The target is a bacteriophage protein from Enterobacteriaceae.

Target sequence: MKGLDLERMTPEKIHGIGLECIRRAKAMEESGATKDAIRKNLLPVMQRMKQARHELQTAVDQMIDKTADLERRMEQMEKALDSMLSQDVDNGQ

Starting minibinder: PTVEEEVAENKAEVAALRALIEKVKASGLSEEEKRKRIFIISALITVIETQNKLLIEVERLAQ

Computed backbone of the complex, before any changes:
Amino acid sequence: MKGLDLERMTPEKIHGIGLECIRRAKAMEESGATKDAIRKNLLPVMQRMKQARHELQTAVDQMIDKTADLERRMEQMEKALDSMLSQDVDNGQ
Amino acid sequence: PTVEEEVAENKAEVAALRALIEKVKASGLSEEEKRKRIFIISALITVIETQNKLLIEVERLAQ
Repeated sequence: MKGLDLERMTPEKIHGIGLECIRRAKAMEESGATKDAIRKNLLPVMQRMKQARHELQTAVDQMIDKTADLERRMEQMEKALDSMLSQDVDNGQ
Repeated sequence: PTVEEEVAENKAEVAALRALIEKVKASGLSEEEKRKRIFIISALITVIETQNKLLIEVERLAQ
């Protein structure tokens, strides 16, 4: 099974799959299908949703980690600039 | 965990993700970087909300 490609699994496509799944479950119920038959029909879609969620959560977690790393780098650069300015300010009086 | 517990946990996660969007909007990042991050976070929110709709419907069918 191929991992989620964010370009191919857009939020609109995921939403549409979920709505179609609900509509199909309702149609099966109206046709007299058993609860077990409906659940078995829905299982692959629910598993796809679980996989999509996992991959998007991983992307969000990686985004958060990169932001924290950038903040650390900006803090270090600010400290270096403050050190340089302290040396120059004394000479410019 | 029960369906009710999972739905409630998912709602809490969506609320935290919406707060993260607000943090991204308030950040010093470029507008292009803000747009990319908000898109990914919004996609995750959409998946979680769709999953909750499916969980609720499957729970209804269990009765």

Every structure and outcome here comes from prediction, and none has been measured.

## Mutant 1: I40→W + L54→Y

Both changes sit on the binder's second helix, where I40 grazes target A59 and V60, and L54 rests against target I22 and M49. Computed binding goes down relative to the starting design, our first baseline.

W40 reaches target L4, L6, L56 and M63, while Y54 shifts to target C21 and M46. Tyrosine may fit this hydrophobic patch less well than leucine, but either change could be responsible.

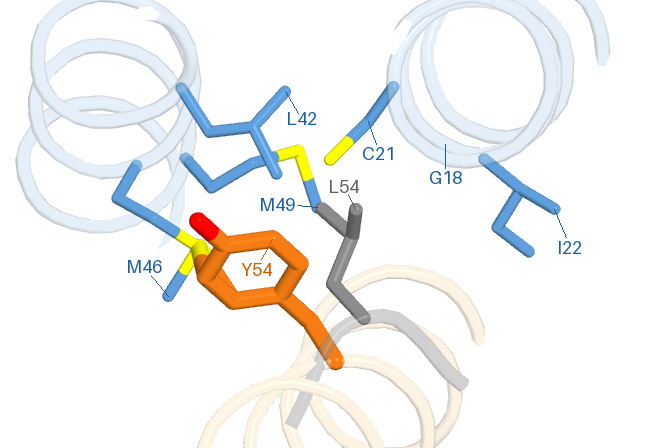
L54→Y beside target C21, I22, M46 and M49, with the old side chain in gray, the new one in orange and target residues in blue. The close-ups each come from a single predicted structure, whose polar contacts are dashed; some don't hold up in repeat predictions, and the text doesn't count them.

## Mutant 2: L44→V

Binder L44, midway along helix 2, nestles among target R53, L56, Q57 and V60. With valine there, computed binding goes down.

V44 keeps target L56 and V60 but loses R53 and Q57, so it is probably too short to fill the site.

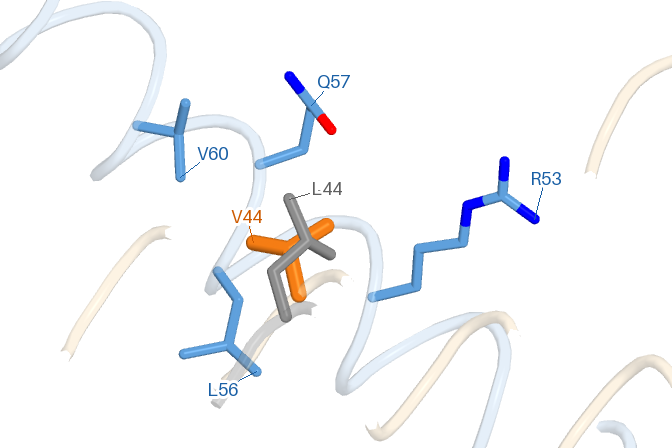
L44→V with target R53, L56, Q57 and V60.

## Mutant 3: V47→Y + A62→W

Binder V47 touches target I14, R53 and L56, while A62, at the end of helix 2, only brushes target K35 and R39. Computed binding goes down sharply.

The binder cannot be placed reliably, so there are no new contacts to read. Tyrosine may crowd a valine-sized space, though the tryptophan could also be at fault.

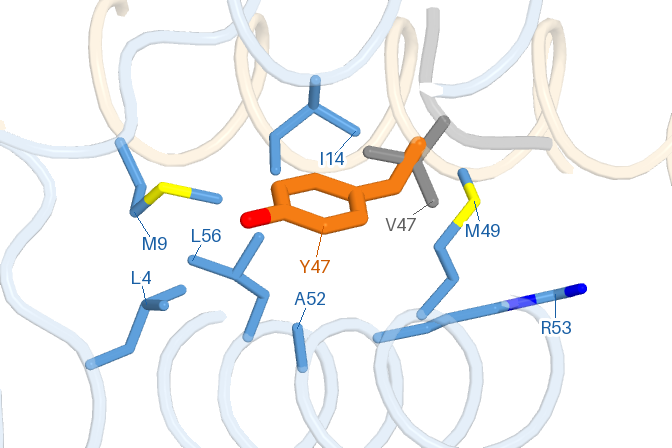
V47→Y among target I14, M49, A52, R53 and L56.

## Mutant 4: L44→F + I48→E

Binder L44 lies against target R53, L56, Q57 and V60, and I48, a turn later, also leans on that arginine. The pair sends computed binding far down.

F44 keeps leucine's partners and E48 forms a salt bridge with target R53, but binder N10 and Q51 lose their hydrogen bonds to it. The new charge or the larger ring may disturb the polar network around the arginine.

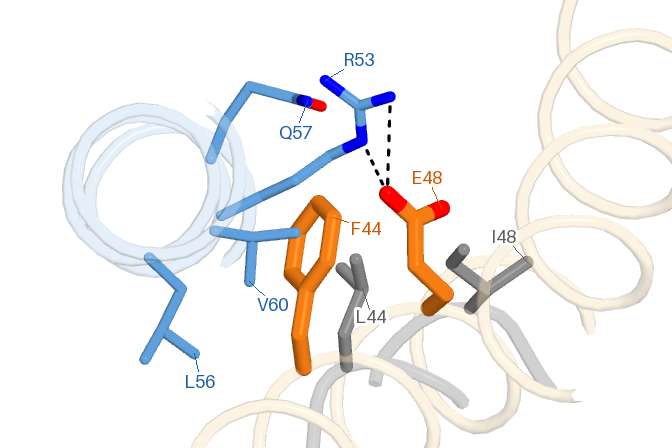
L44→F + I48→E facing target R53, L56, Q57 and V60.

## Mutant 5: L44→Y

Here tyrosine alone replaces the binder leucine that meets target R53, L56, Q57 and V60. Computed binding goes down.

Y44 touches the same residues, and farther along, binder E57 ends up near the similarly charged target E29. Together with the valine result, this suggests that the site prefers leucine's size and shape.

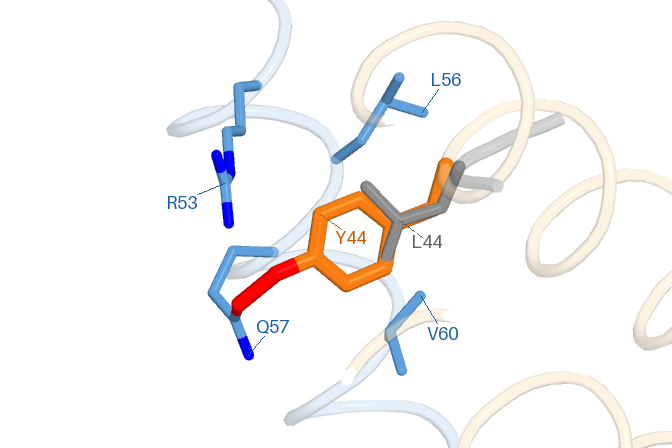
L44→Y against target R53, L56, Q57 and V60.

## Mutant 6: L44→M + E57→R

Binder L44 occupies its site around target L56 and V60, and E57, late in helix 2, touches target I22. Computed binding goes down by a wide margin.

M44 retains the old contacts, while R57 meets target K26 and forms a salt bridge with target E29. However, binder R37 loses its hydrogen bonds to target M63 and T67. Perhaps the helix shifts, gaining at one end at the other's expense.

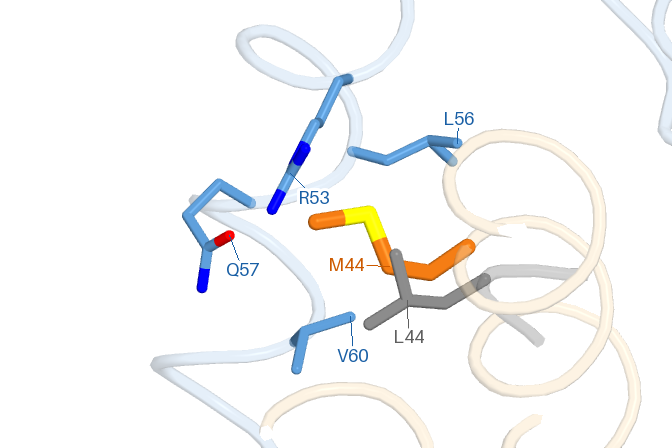
L44→M alongside target R53, L56, Q57 and V60.

## Mutant 7: V58→H + R60→H

Near the binder's C-terminus, V58 contacts target L42 and M46, and R60 makes a salt bridge with target E29. Computed binding goes up, and both changes enter the baseline.

H58 keeps valine's partners and adds target R39, while H60 has no lasting partner. Binder V47 also picks up target A52. The longer reach of H58 is a plausible cause, although neither change is tested alone.

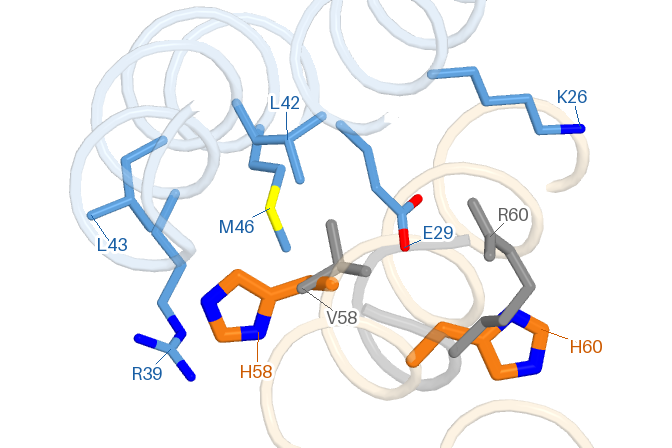
V58→H + R60→H with target E29, R39, L42 and M46.

## Mutant 8: E13→D + T46→L

Binder E13, on helix 1, skims target R53 and Q57, and T46, on helix 2, sits against target P11 and H15. Computed binding stays about level, so the baseline stands.

D13 forms a salt bridge with target R53, and L46 keeps threonine's neighbours. Both changes may be neutral, or their effects may cancel.

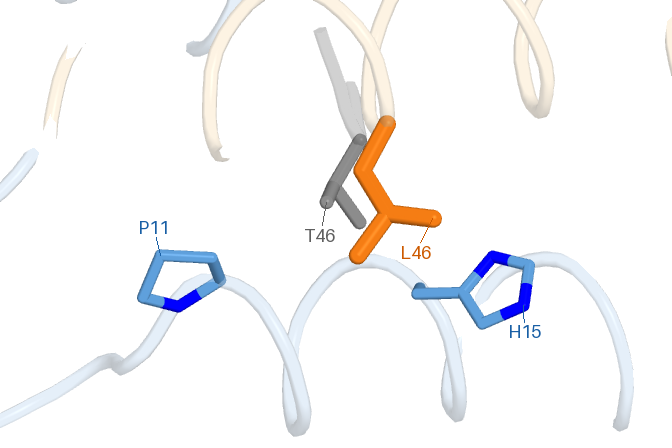
T46→L next to target P11 and H15.

## Mutant 9: L44→T + L61→D

Binder L44 contacts target R53, L56, Q57 and V60. Near the helix end, L61 lies against target I38, R39 and L42, with a backbone hydrogen bond to R39. Computed binding goes down steeply.

No dependable bound structure emerges. Replacing two leucines with smaller polar residues probably removes too much hydrophobic contact, and aspartate is costly to bury.

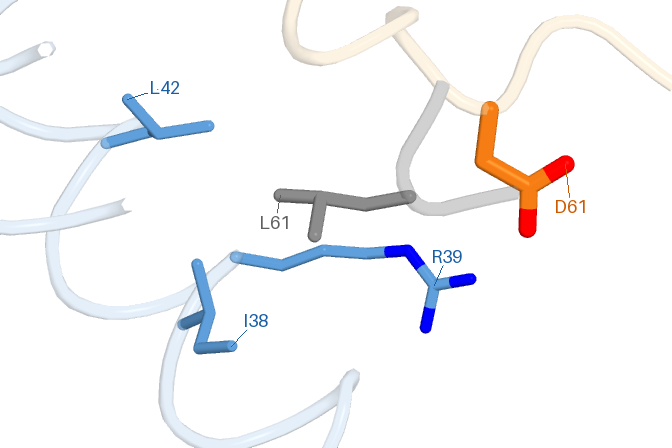
L61→D laid onto the baseline pose, near target I38, R39 and L42.

## Mutant 10: R37→N + H58→D

Early in helix 2, binder R37 rests on target M63 and hydrogen-bonds to its backbone and to target T67. Binder H58 touches target R39, L42 and M46. With both replaced, computed binding goes far down.

The prediction leaves the binder's position uncertain. Asparagine likely lacks arginine's reach, and aspartate may be a poor match for a partly hydrophobic site.

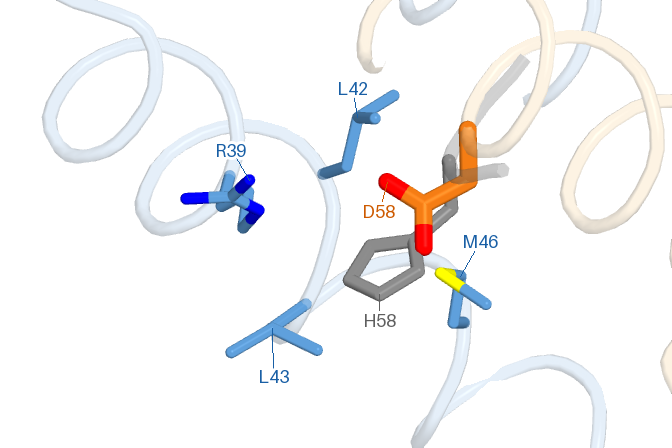
H58→D laid onto the baseline pose, beside target R39, L42 and M46.

## Mutant 11: N10→T + A62→W

On helix 1, binder N10 hydrogen-bonds to target R53, while A62 on helix 2 just reaches target R39. Computed binding goes down heavily.

T10 makes no persistent contact. W62 settles on target L42 and M46, and binder H58 loses target R39 while gaining A25. Either the missing hydrogen bond or a displaced helix end could explain the drop.

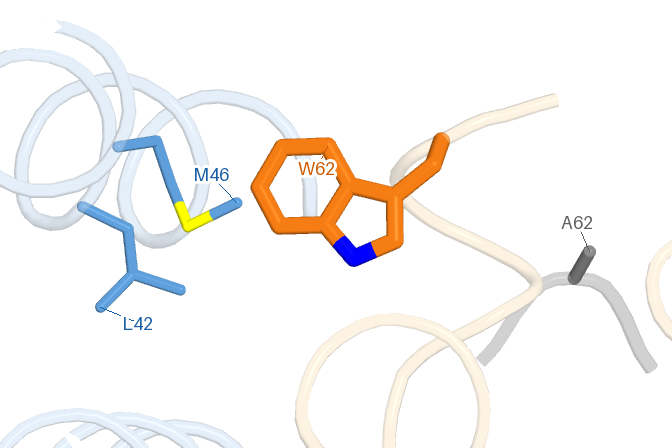
A62→W by target L42 and M46, with the old binder laid onto the new pose.

## Mutant 12: N10→Y + R37→N

Both binder residues supply hydrogen bonds, N10 to target R53 and R37 to target M63 and T67. Changing them takes computed binding far down.

The binder adopts a different pose, with Y10 on target M46 and N37 only skirting target V60 and M63. The original polar contacts may help set its orientation.

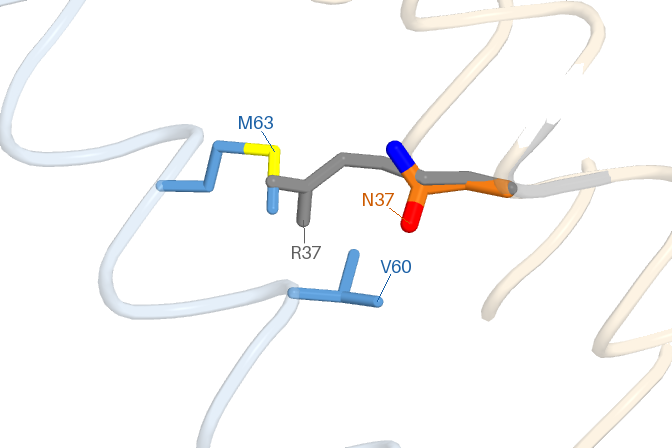
R37→N near target V60 and M63, with the old binder laid onto the new pose.

## Mutant 13: A62→D

Binder A62, the penultimate residue, makes only glancing contact with target R39. Computed binding goes down sharply.

D62 finds no stable partner, binder V47 loses target A52 and L56, and H58 loses target M46. The charge may unsettle how the helix sits, but the local contacts do not explain so large an effect.

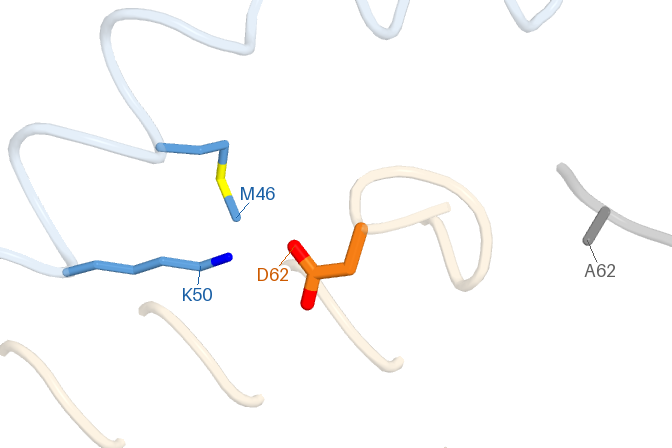
A62→D with target M46 and K50, the old binder laid onto the new pose.

## Mutant 14: A43→L

Binder A43, on helix 2, touches target P11 and L56. With leucine, computed binding goes up, and this becomes the baseline.

L43 keeps both partners and extends to target M9 and T10, in a loop. It likely fills space that alanine's methyl group leaves empty.

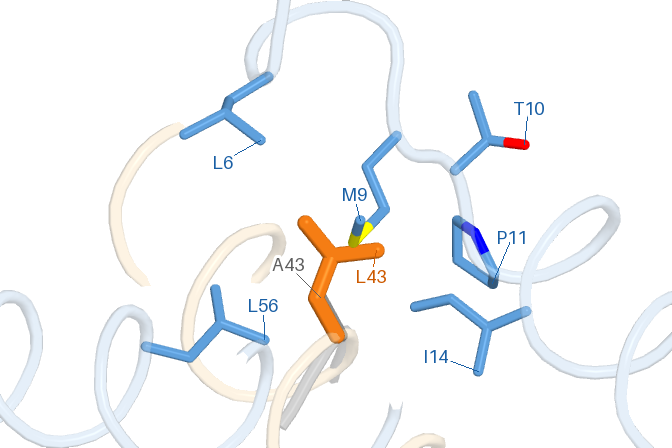
A43→L among target M9, T10, P11 and L56.

## Mutant 15: I41→Y + L54→K

On helix 2, binder I41 meets target M63, and L54 tucks against target C21, I22, V45 and M46. Computed binding goes down a long way.

The complex cannot be modelled with confidence. Burying lysine in a nonpolar patch is the likelier problem, though the bulky tyrosine may contribute.

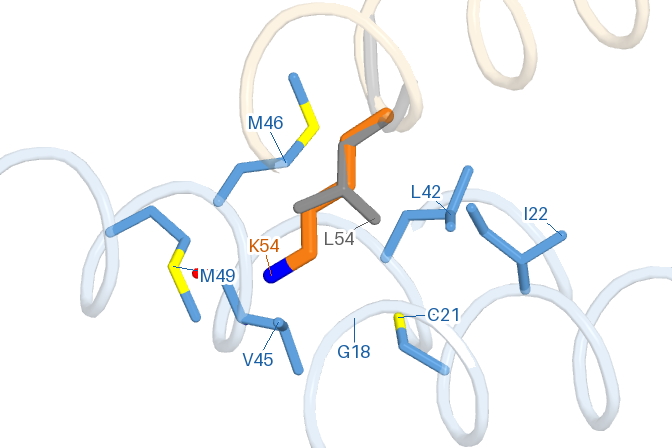
L54→K laid onto the baseline pose, amid target C21, I22, V45 and M46.

## Mutant 16: H58→I

In the current baseline, binder H58 contacts target R39 and M46. Computed binding is essentially unchanged, and histidine stays.

I58 touches target L42 instead, while binder L54 gains target G18 and M49 and loses V45. This looks like an even trade between two ways of packing.

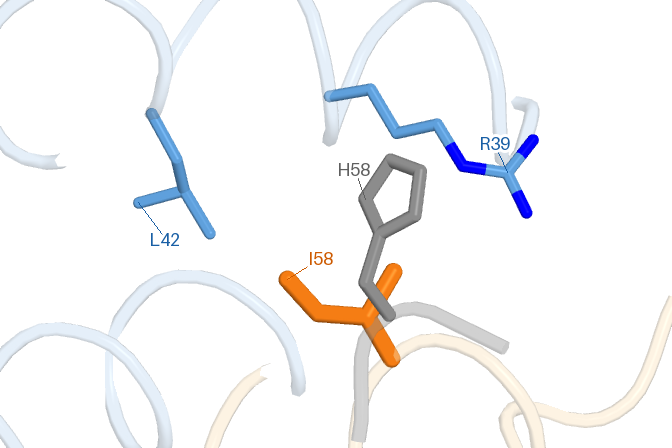
H58→I beside target R39 and L42, with the old binder laid onto the new pose.

## Mutant 17: T46→A

Binder T46, in the middle of helix 2, now lies against target P11 and I14. Computed binding goes up, and the change is kept.

A46 holds those contacts and adds target H15, which binder E49 now touches and hydrogen-bonds to. The smaller side chain may let H15 settle closer. Simple crowding is not established, since leucine was tolerated here alongside E13→D.

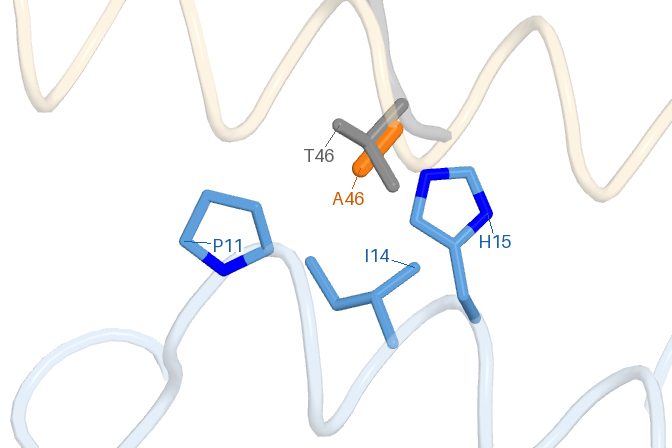
T46→A with target P11, I14 and H15.

## What the predictions favor

The best design carries A43→L + T46→A + V58→H + R60→H. Its computed binding is far above the start's, and its interface is predicted with confidence.

Best sequence: PTVEEEVAENKAEVAALRALIEKVKASGLSEEEKRKRIFIISLLIAVIETQNKLLIEHEHLAQ

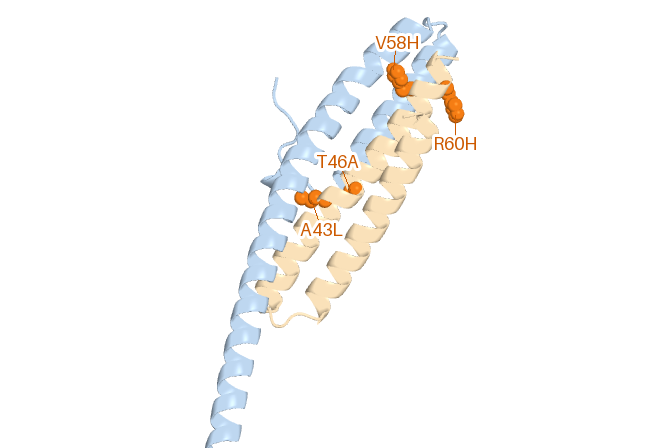
The whole final complex, with the target in pale blue, the binder in pale orange and side chains that differ from the start as orange spheres.

The predictions favor a largely hydrophobic face on binder helix 2. Position 44 does best with leucine, against target L56 and V60. Leucine also beats alanine at 43, reaching the target's M9–T10 loop, while alanine beats threonine at 46. Binder I41, V47, I48, L54 and L61 complete this face, although they were only changed in pairs. At 58, histidine and isoleucine serve about equally.

Around that face, the best model has binder N10, E13 and Q51 making polar contacts with target R53, binder R37 with target M63 and T67, and binder E49 with target H15.

The predictions disfavor valine or tyrosine at 44 and aspartate at 62. Less directly, the paired changes argue against charges or large aromatics at the aliphatic positions, tryptophan at 62, and giving up the hydrogen bonds of binder N10 and R37, even when a new salt bridge appears in return.